Biochemist: The target is a tautomerase from Lactobacillaceae, with this sequence: MPLLRFDLYKAGWEDKSRVKQLLDLSYEVMRETFGAPEGDRYQIVSYHEPEDFIMADTGLGFTRTNQFISLSVRTRPRTTEQKENFYRELVARIHSDLGIDPQDVMINLVSNTDEDWSFGLGKAQFLTGDL

The starting antibody Fv is: VH: QVQLTESGPGLVAPSQSLSITCTVSGFSLTTSRIHWVRQPPGKGLEWLVVILSSGNKHYNSALKSRLSISKDNSKSQVFLKMNSLQTDDTAMYYCARDVALSYWGQGTTLTVSS VL: DIELTQSPATLSVTPGDSVSLSCRASQSVLFLFHWYQQKSHESPRLLIKYADLRVSGIPSRFSGSGSGTDFTLSINSVETEDFGMYFCQQAYNNPQTFGGGTKLEIK

A model of the two together, with the target as the first chain:
Amino acid sequence: MPLLRFDLYKAGWEDKSRVKQLLDLSYEVMRETFGAPEGDRYQIVSYHEPEDFIMADTGLGFTRTNQFISLSVRTRPRTTEQKENFYRELVARIHSDLGIDPQDVMINLVSNTDEDWSFGLGKAQFLTGDL
Amino acid sequence: QVQLTESGPGLVAPSQSLSITCTVSGFSLTTSRIHWVRQPPGKGLEWLVVILSSGNKHYNSALKSRLSISKDNSKSQVFLKMNSLQTDDTAMYYCARDVALSYWGQGTTLTVSS
Amino acid sequence: DIELTQSPATLSVTPGDSVSLSCRASQSVLFLFHWYQQKSHESPRLLIKYADLRVSGIPSRFSGSGSGTDFTLSINSVETEDFGMYFCQQAYNNPQTFGGGTKLEIK
């Protein structure tokens, strides 16, 4: 049940068909690399003005543009291999499909556990056996 | 099983046009991308073009004026056309799938000779 | 166009030897770089994708390393089935390009 949050510059992402492409390809890569069931899709997009979205290059010498993508992923644990596959496949797909330079993609992954999820009704469905 | 199969005319005269077909099975063209790559006899590989699942296309700019690519998702076929053939267009022509070329057809030979 | 220079052009080895094949890009291609094997009269076969990720079904004696401009394919304990041509590819810029190849042959 990975939850994906995309933070984007509003000015670079006015074309909603490109946003849809980003969401679709990200879902495909997430399924392929993390082994999620079909239809297991949770995605949020937020748009920002430049003064509200300060993204440094971390001293790595990157050139960031208004096509920049900050992706936050919350999910139950994945192996280092699965995570590295996810980073590379996603960035390669974003580059090939949308023409976005790999320097414009930042990914942060946060692992949590069964008790950290409630999908509704005030229940922890991974603990109750519902999931 | 994922399978790609190229078919084409084999022998073509200079200045004529090439039309070759990649027929795929075991996967859908609505969720995949197909590249064309050629290899002259005894030589290396040259990337020609890709068609994305969306139908968007990217051409090798050196050949763009002579190339076109299209597909028919319902027939599971990808079509490569090349105009104004020259003898140096003689090569094995491959179709291949994915961003990294994970699956290749067996290739079809084109000979351009008078 | 990004030029890929493979070296050596030919590598003559005895089965059981360990070898390294080099590919250098004329400018950075980051990790968008792949290795292929091609045996006589066969289609290319993807070995290593994204610089260092071995493709499912490829023997563990094959490994890739490098990033940016300098890339290496290593074969630990060459087997008789490994003889053939090896090509590198960049997929960072259009046109995508391949190296000229390294022939791995029996000594």
């Amino acid at each position: 049940m990975p939850l994906l949050r995309f933070d984007l510059y509003k000015a670079g992402w006015e074309d909603k068909s490109r946003v849809k492409q980003l969401l679709d390809l990200s879902y495909e890569v997430m399924r392929e690399t993390f082994g999620a069931p079909e239809g297991d899709r949770y995605q949020i997009v937020s748009y920002h003005e430049p003064e509200d979205f300060i993204m440094a290059d971390t001293g790595l010498g990157f050139t960031r543009t208004n096509q920049f993508i900050s992706l936050s992923v919350r999910t139950r644990p994945r192996t280092t291999e699965q995570k590295e596959n996810f980073y590379r496949e996603l960035v390669a797909r974003i580059h090939s499909d949308l023409g976005i330079d790999p320097q414009d993609v930042m990914i942060n992954l946060v692992s949590n556990t069964d008790e950290d999820w409630s999908f509704g009704l005030g229940k922890a469905q991974f603990l109750t056996g519902d999931l | 099983q994922v399978q790609l199969t190229e078919s084409g005319p084999g022998l073509v005269a200079p200045s004529q046009s090439l039309s070759i077909t990649c027929t795929v099975s075991g996967f859908s063209l609505t969720t995949s991308r197909i590249h064309w790559v050629r290899q002259p006899p005894g030589k290396g590989l040259e990337w020609l073009v890709v068609i994305l699942s969306s139908g968007n296309k990217h051409y090798n700019s050196a050949l763009k004026s002579r190339l076109s690519i299209s597909k028919d998702n319902s027939k599971s076929q990808v079509f490569l056309k090349m105009n104004s053939l020259q003898t140096d267009d003689t090569a094995m022509y491959y179709c291949a799938r994915d961003v990294a070329l994970s699956y290749w057809g067996q290739g079809t030979t084109l000979t351009v000779s008078s | 166009d990004i030029e890929l220079t493979q070296s050596p052009a030919t590598l003559s080895v005895t089965p059981g030897d360990s070898v390294s094949l080099s590919c250098r890009a004329s400018q950075s291609v980051l990790f968008l770089f792949h290795w292929y094997q091609q045996k006589s009269h066969e289609s290319p076969r993807l070995l290593i994708k994204y610089a260092d990720l071995r493709v499912s079904g490829i023997p563990s004696r094959f490994s890739g390393s490098g990033s940016g401009t300098d890339f290496t394919l290593s074969i630990n304990s060459v087997e008789t089935e490994d003889f053939g041509m090896y090509f590198c590819q960049q997929a960072y810029n259009n046109p995508q390009t391949f190296g000229g190849g390294t022939k791995l042959e029996i000594k």

Where is the site?

Structural biologist: On a mostly helical surface, chiefly target residues 84 to 97 and the loop around P102. Every structure and binding outcome here is computed from predicted interfaces, not measured. Numbering runs sequentially along each chain.

Biochemist: What happens with L to P at VH position 52, L to F at VL 32 and Y to G at VL 92?

Structural biologist: Together they are predicted to destabilize the complex greatly. The original residues touch target D97, A92 and H95, and VL Y92 hydrogen-bonds to H95 and D101. The variant has no reliable pose, so no single cause emerges.

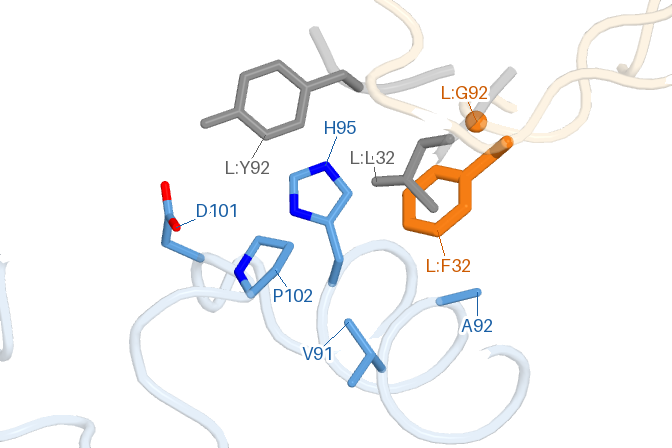
VL L to F at 32 and Y to G at 92 near target A92, H95 and D101, with old side chains gray, new ones orange and target residues blue. Dashes in these pictures mark polar contacts in a single prediction; some don't hold up in repeat predictions, and the text doesn't count them.

Biochemist: And L to M at VL position 32 alone?

Structural biologist: The predicted effect is about neutral, so the start remains the running best. Flexible methionine keeps this CDR-L1 position against target A92 and H95 and adds V91, while VL Y92 loses its bond to D101.

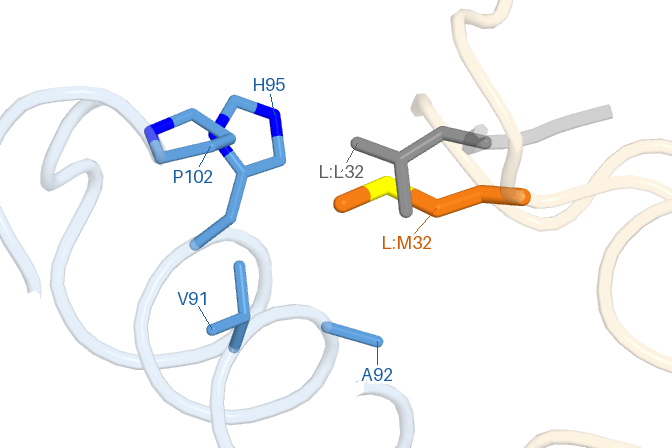
VL L to M at 32, with target V91, A92 and H95.

Biochemist: What about A to S at VL position 91?

Structural biologist: It is predicted to stabilize the complex greatly and becomes the running best. The contacts hardly explain this: alanine only grazes target H95, and serine has no consistent partner. Elsewhere, VL K49 gains a hydrogen bond to target N85 and VL Y92 loses that to D101. The benefit may be indirect, through the shape of CDR-L3.

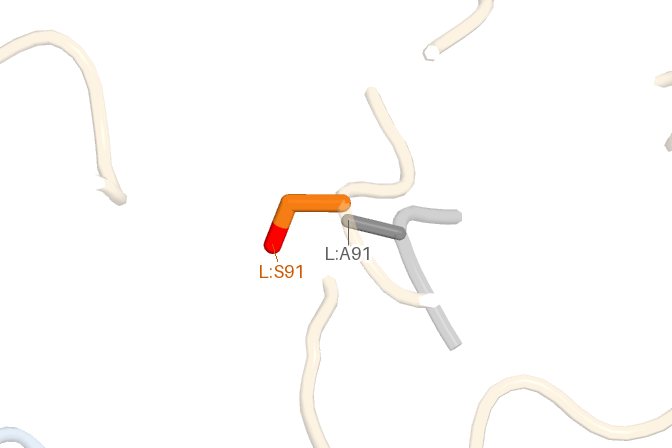
VL A to S at 91, with no target residue close enough to draw.

Biochemist: On that background, R to E at VH position 33 with Y to M at VL 92?

Structural biologist: The predicted effect is positive, and both carry forward. In CDR-H1, glutamate still hydrogen-bonds to target S96 and removes a like charge near R93, but trades the salt bridge with D97 for likely repulsion. VH T31 gains a backbone hydrogen bond to R93 as VH V99 loses contact there. Methionine preserves tyrosine's packing and backbone bond with target H95. Neither mutation can be credited alone.

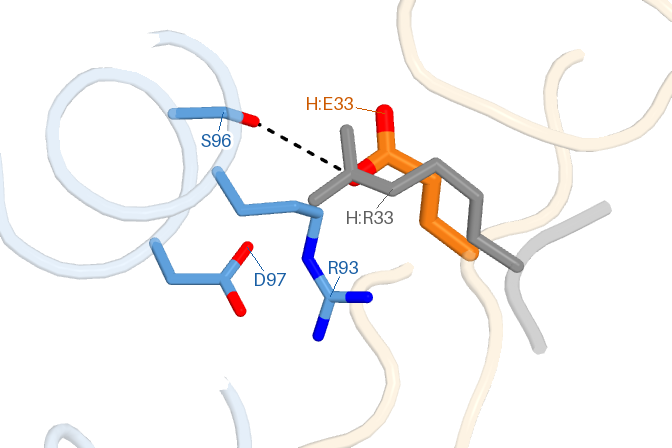
VH R to E at 33, with target R93, S96 and D97.

Biochemist: How does L to D at VL position 53 fare?

Structural biologist: The predicted effect is strongly negative. This CDR-L2 leucine lies against target E84, N85 and R88, and aspartate yields no dependable pose. A shorter, charged side chain probably sacrifices packing and repels E84.

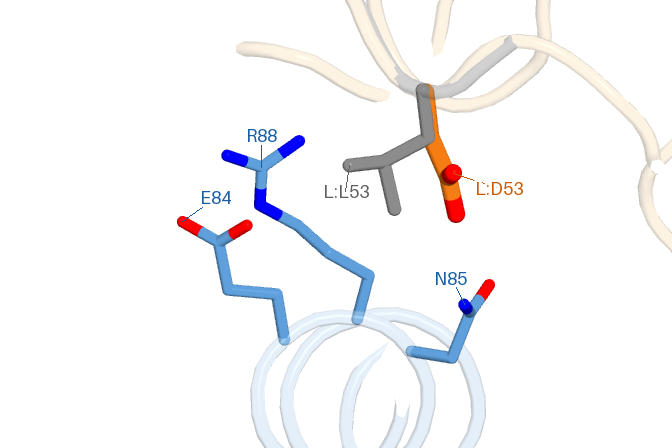
VL L to D at 53, laid onto the earlier pose beside target E84, N85 and R88.

Biochemist: And F to L at VL position 31?

Structural biologist: That is predicted to destabilize the complex greatly. Phenylalanine rests on target R88 and V91, whereas leucine only brushes R88, and VL L53 loses N85. Being hydrophobic seems insufficient without the ring's reach and flat face.

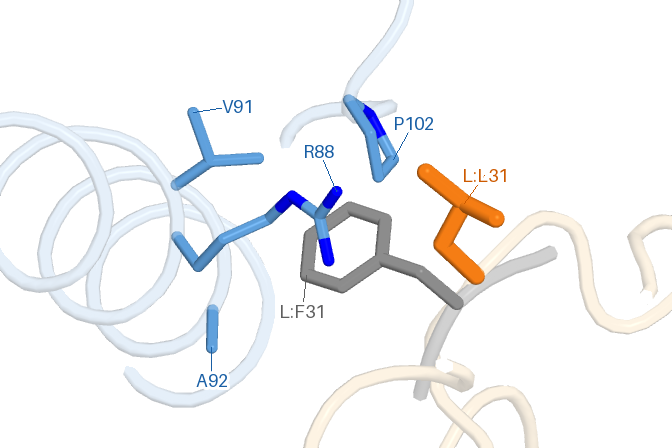
VL F to L at 31, with target R88 and V91.

Biochemist: What of three VL mutations, L to F at position 30, D to N at 52 and S to R at 91?

Structural biologist: The predicted effect is negative and large. Position 30 shifts from target P102 to Q103, the salt bridge from 52 to target R88 becomes a hydrogen bond, and the bulky arginine only skims target H95 and S96. Losing the charge pair could matter, but it is not isolated.

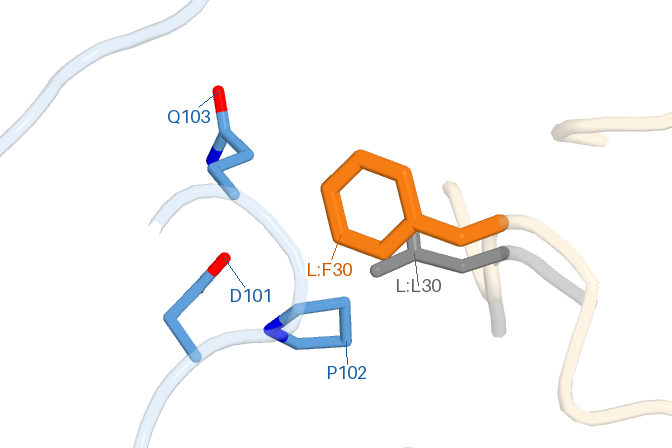
VL L to F at 30, with target D101, P102 and Q103.

Biochemist: Suppose VL has L to I at position 32 and D to P at 52?

Structural biologist: The pair is predicted to destabilize the complex severely. No trustworthy pose remains to compare with leucine's packing on target A92 and H95 or aspartate's salt bridge to R88. Proline cannot form that bridge, and isoleucine's branching may fit poorly. Either could be responsible.

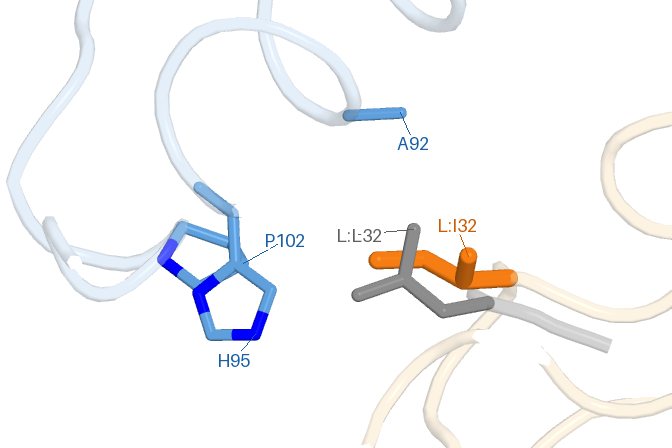
VL L to I at 32, with target A92, H95 and P102.

Biochemist: What about E to Q at VH position 33, with L to N at VL 30 and L to M at VL 32?

Structural biologist: These are predicted to stabilize the complex, giving a new running best. Glutamine hydrogen-bonds to both target S96 and D97, without glutamate's like charge. Asparagine largely gives up leucine's contact with target P102, and methionine maintains packing on A92 and H95. Relieved repulsion is a plausible reason, especially as methionine was neutral earlier, though the mutations come together.

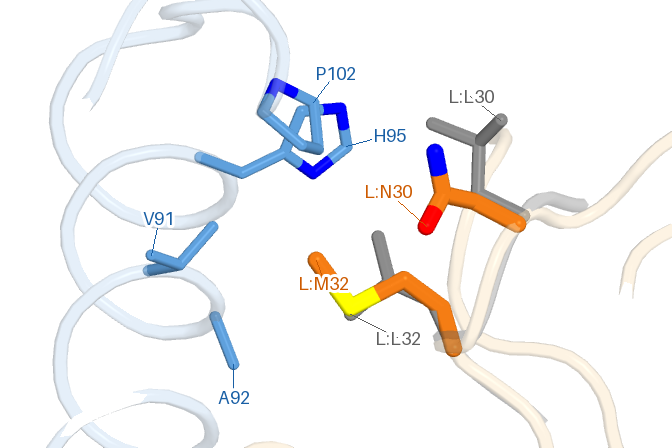
VL L to M at 32 and L to N at 30, with target A92, H95 and P102.

Biochemist: And Y to S at VL position 50?

Structural biologist: The predicted effect is strongly negative. This CDR-L2 tyrosine spans target R88, E89 and A92 and hydrogen-bonds to E89. Serine retains only the R88 packing and backbone bond, while VL K49 loses its bond to N85 and VL L53 leaves E84. A hydroxyl apparently cannot stand in for the ring.

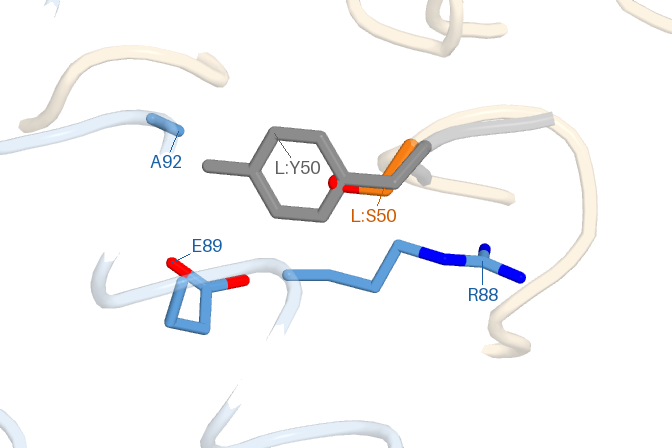
VL Y to S at 50, with target R88, E89 and A92.

Biochemist: Y to R at that position, with T to N at VH 31?

Structural biologist: This variant is predicted to destabilize the complex greatly. With no credible pose, I cannot say what replaces tyrosine's contacts, or threonine's packing on target E28 and backbone bond to R93. Arginine might repel target R88, but its share is uncertain.

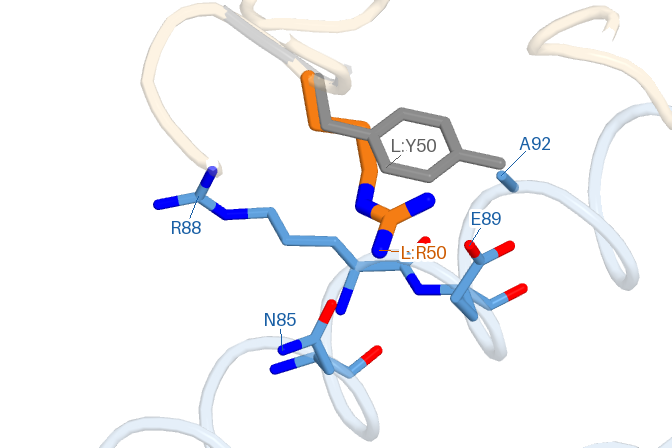
VL Y to R at 50, laid onto the earlier pose beside target R88, E89 and A92.

Biochemist: And Y to K at VL position 50 alone?

Structural biologist: Again the predicted effect is sharply negative, and the pose is unresolved. Lysine could in principle pair with target E89, but R88 is adjacent. Every replacement here removes the aromatic surface, which I infer is the common problem.

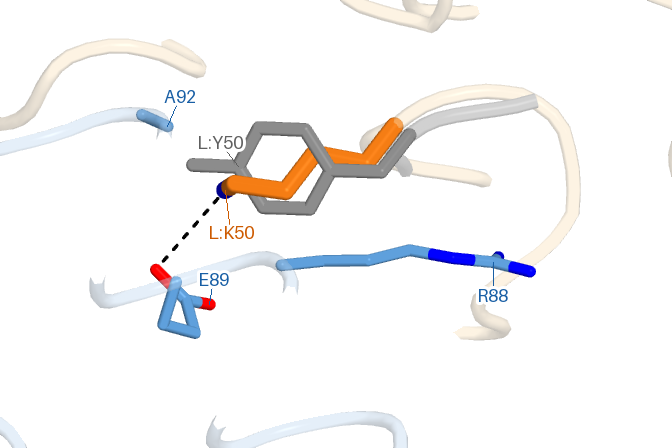
VL Y to K at 50, with target R88, E89 and A92.

Biochemist: What does F to Q at VL position 31 do?

Structural biologist: It is predicted to destabilize the complex. Glutamine loses target V91 and scarcely reaches R88, and neighbouring VL M32 loses H95. As with leucine, the missing ring probably leaves this patch poorly covered.

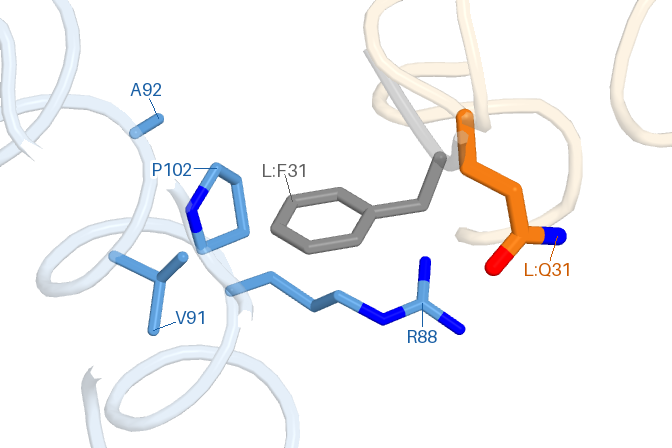
VL F to Q at 31, with target R88 and V91.

Biochemist: And F to Y there, with L to Y at VH position 52 and L to N at VL 53?

Structural biologist: The predicted effect is strongly negative. VH Y52 keeps leucine's contact with target S96, bonds to its backbone and reaches D97. VL Y31 bonds to the backbone of target R88 but loses V91. VL N53 exchanges packing on target E84, N85 and R88 for a bond to N85. VL K49 and Y50 lose their bonds to N85 and R88, respectively. The new hydrogen bonds seem not to repay these losses, though no mutation is isolated.

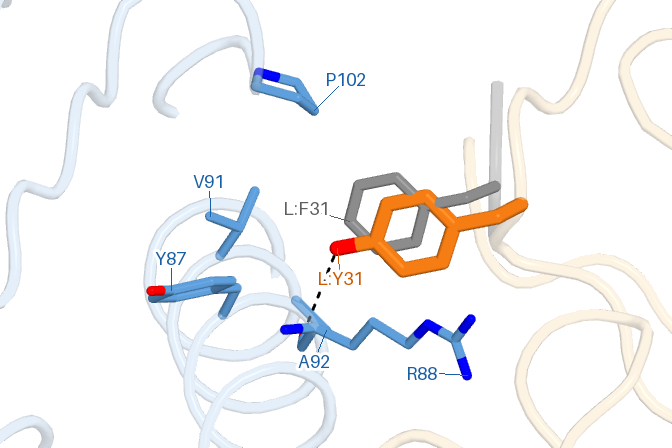
VL F to Y at 31, with target R88, V91 and A92.

Biochemist: Which design comes out best overall?

Structural biologist: The one carrying VH Q33 and VL N30, M32, S91 and M92. It has a confidently modelled interface and is predicted to stabilize the complex greatly relative to the start: VH: QVQLTESGPGLVAPSQSLSITCTVSGFSLTTSQIHWVRQPPGKGLEWLVVILSSGNKHYNSALKSRLSISKDNSKSQVFLKMNSLQTDDTAMYYCARDVALSYWGQGTTLTVSS VL: DIELTQSPATLSVTPGDSVSLSCRASQSVNFMFHWYQQKSHESPRLLIKYADLRVSGIPSRFSGSGSGTDFTLSINSVETEDFGMYFCQQSMNNPQTFGGGTKLEIK

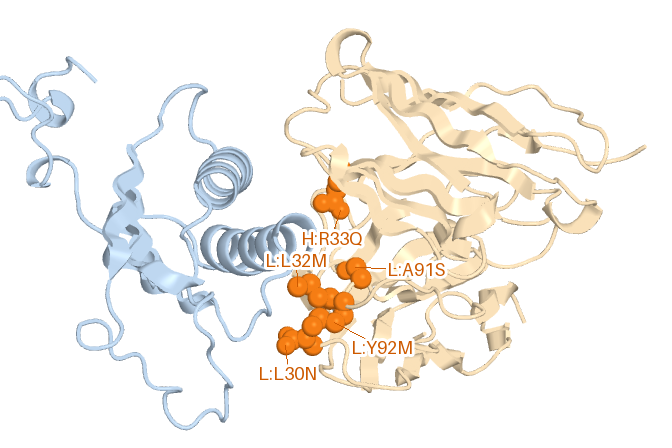
The final complex, with the target pale blue, the binder pale orange and side chains that differ from the start as orange spheres.

Biochemist: So what does this target want?

Structural biologist: The predictions favor aromatic VL F31 and Y50 over target R88, E89, V91 and A92, with nonpolar VL L53 alongside. VL K49 and D52 supply opposite charges to target E89 and R88. Leucine or methionine suits VL 32, and VL M92 keeps hold of target H95. They also favor serine at VL 91 and, less certainly, a neutral hydrogen-bonding side chain at VH 33 facing target S96 and D97. They disfavor removing either ring, putting aspartate at VL 53, or trading broad packing for scattered hydrogen bonds.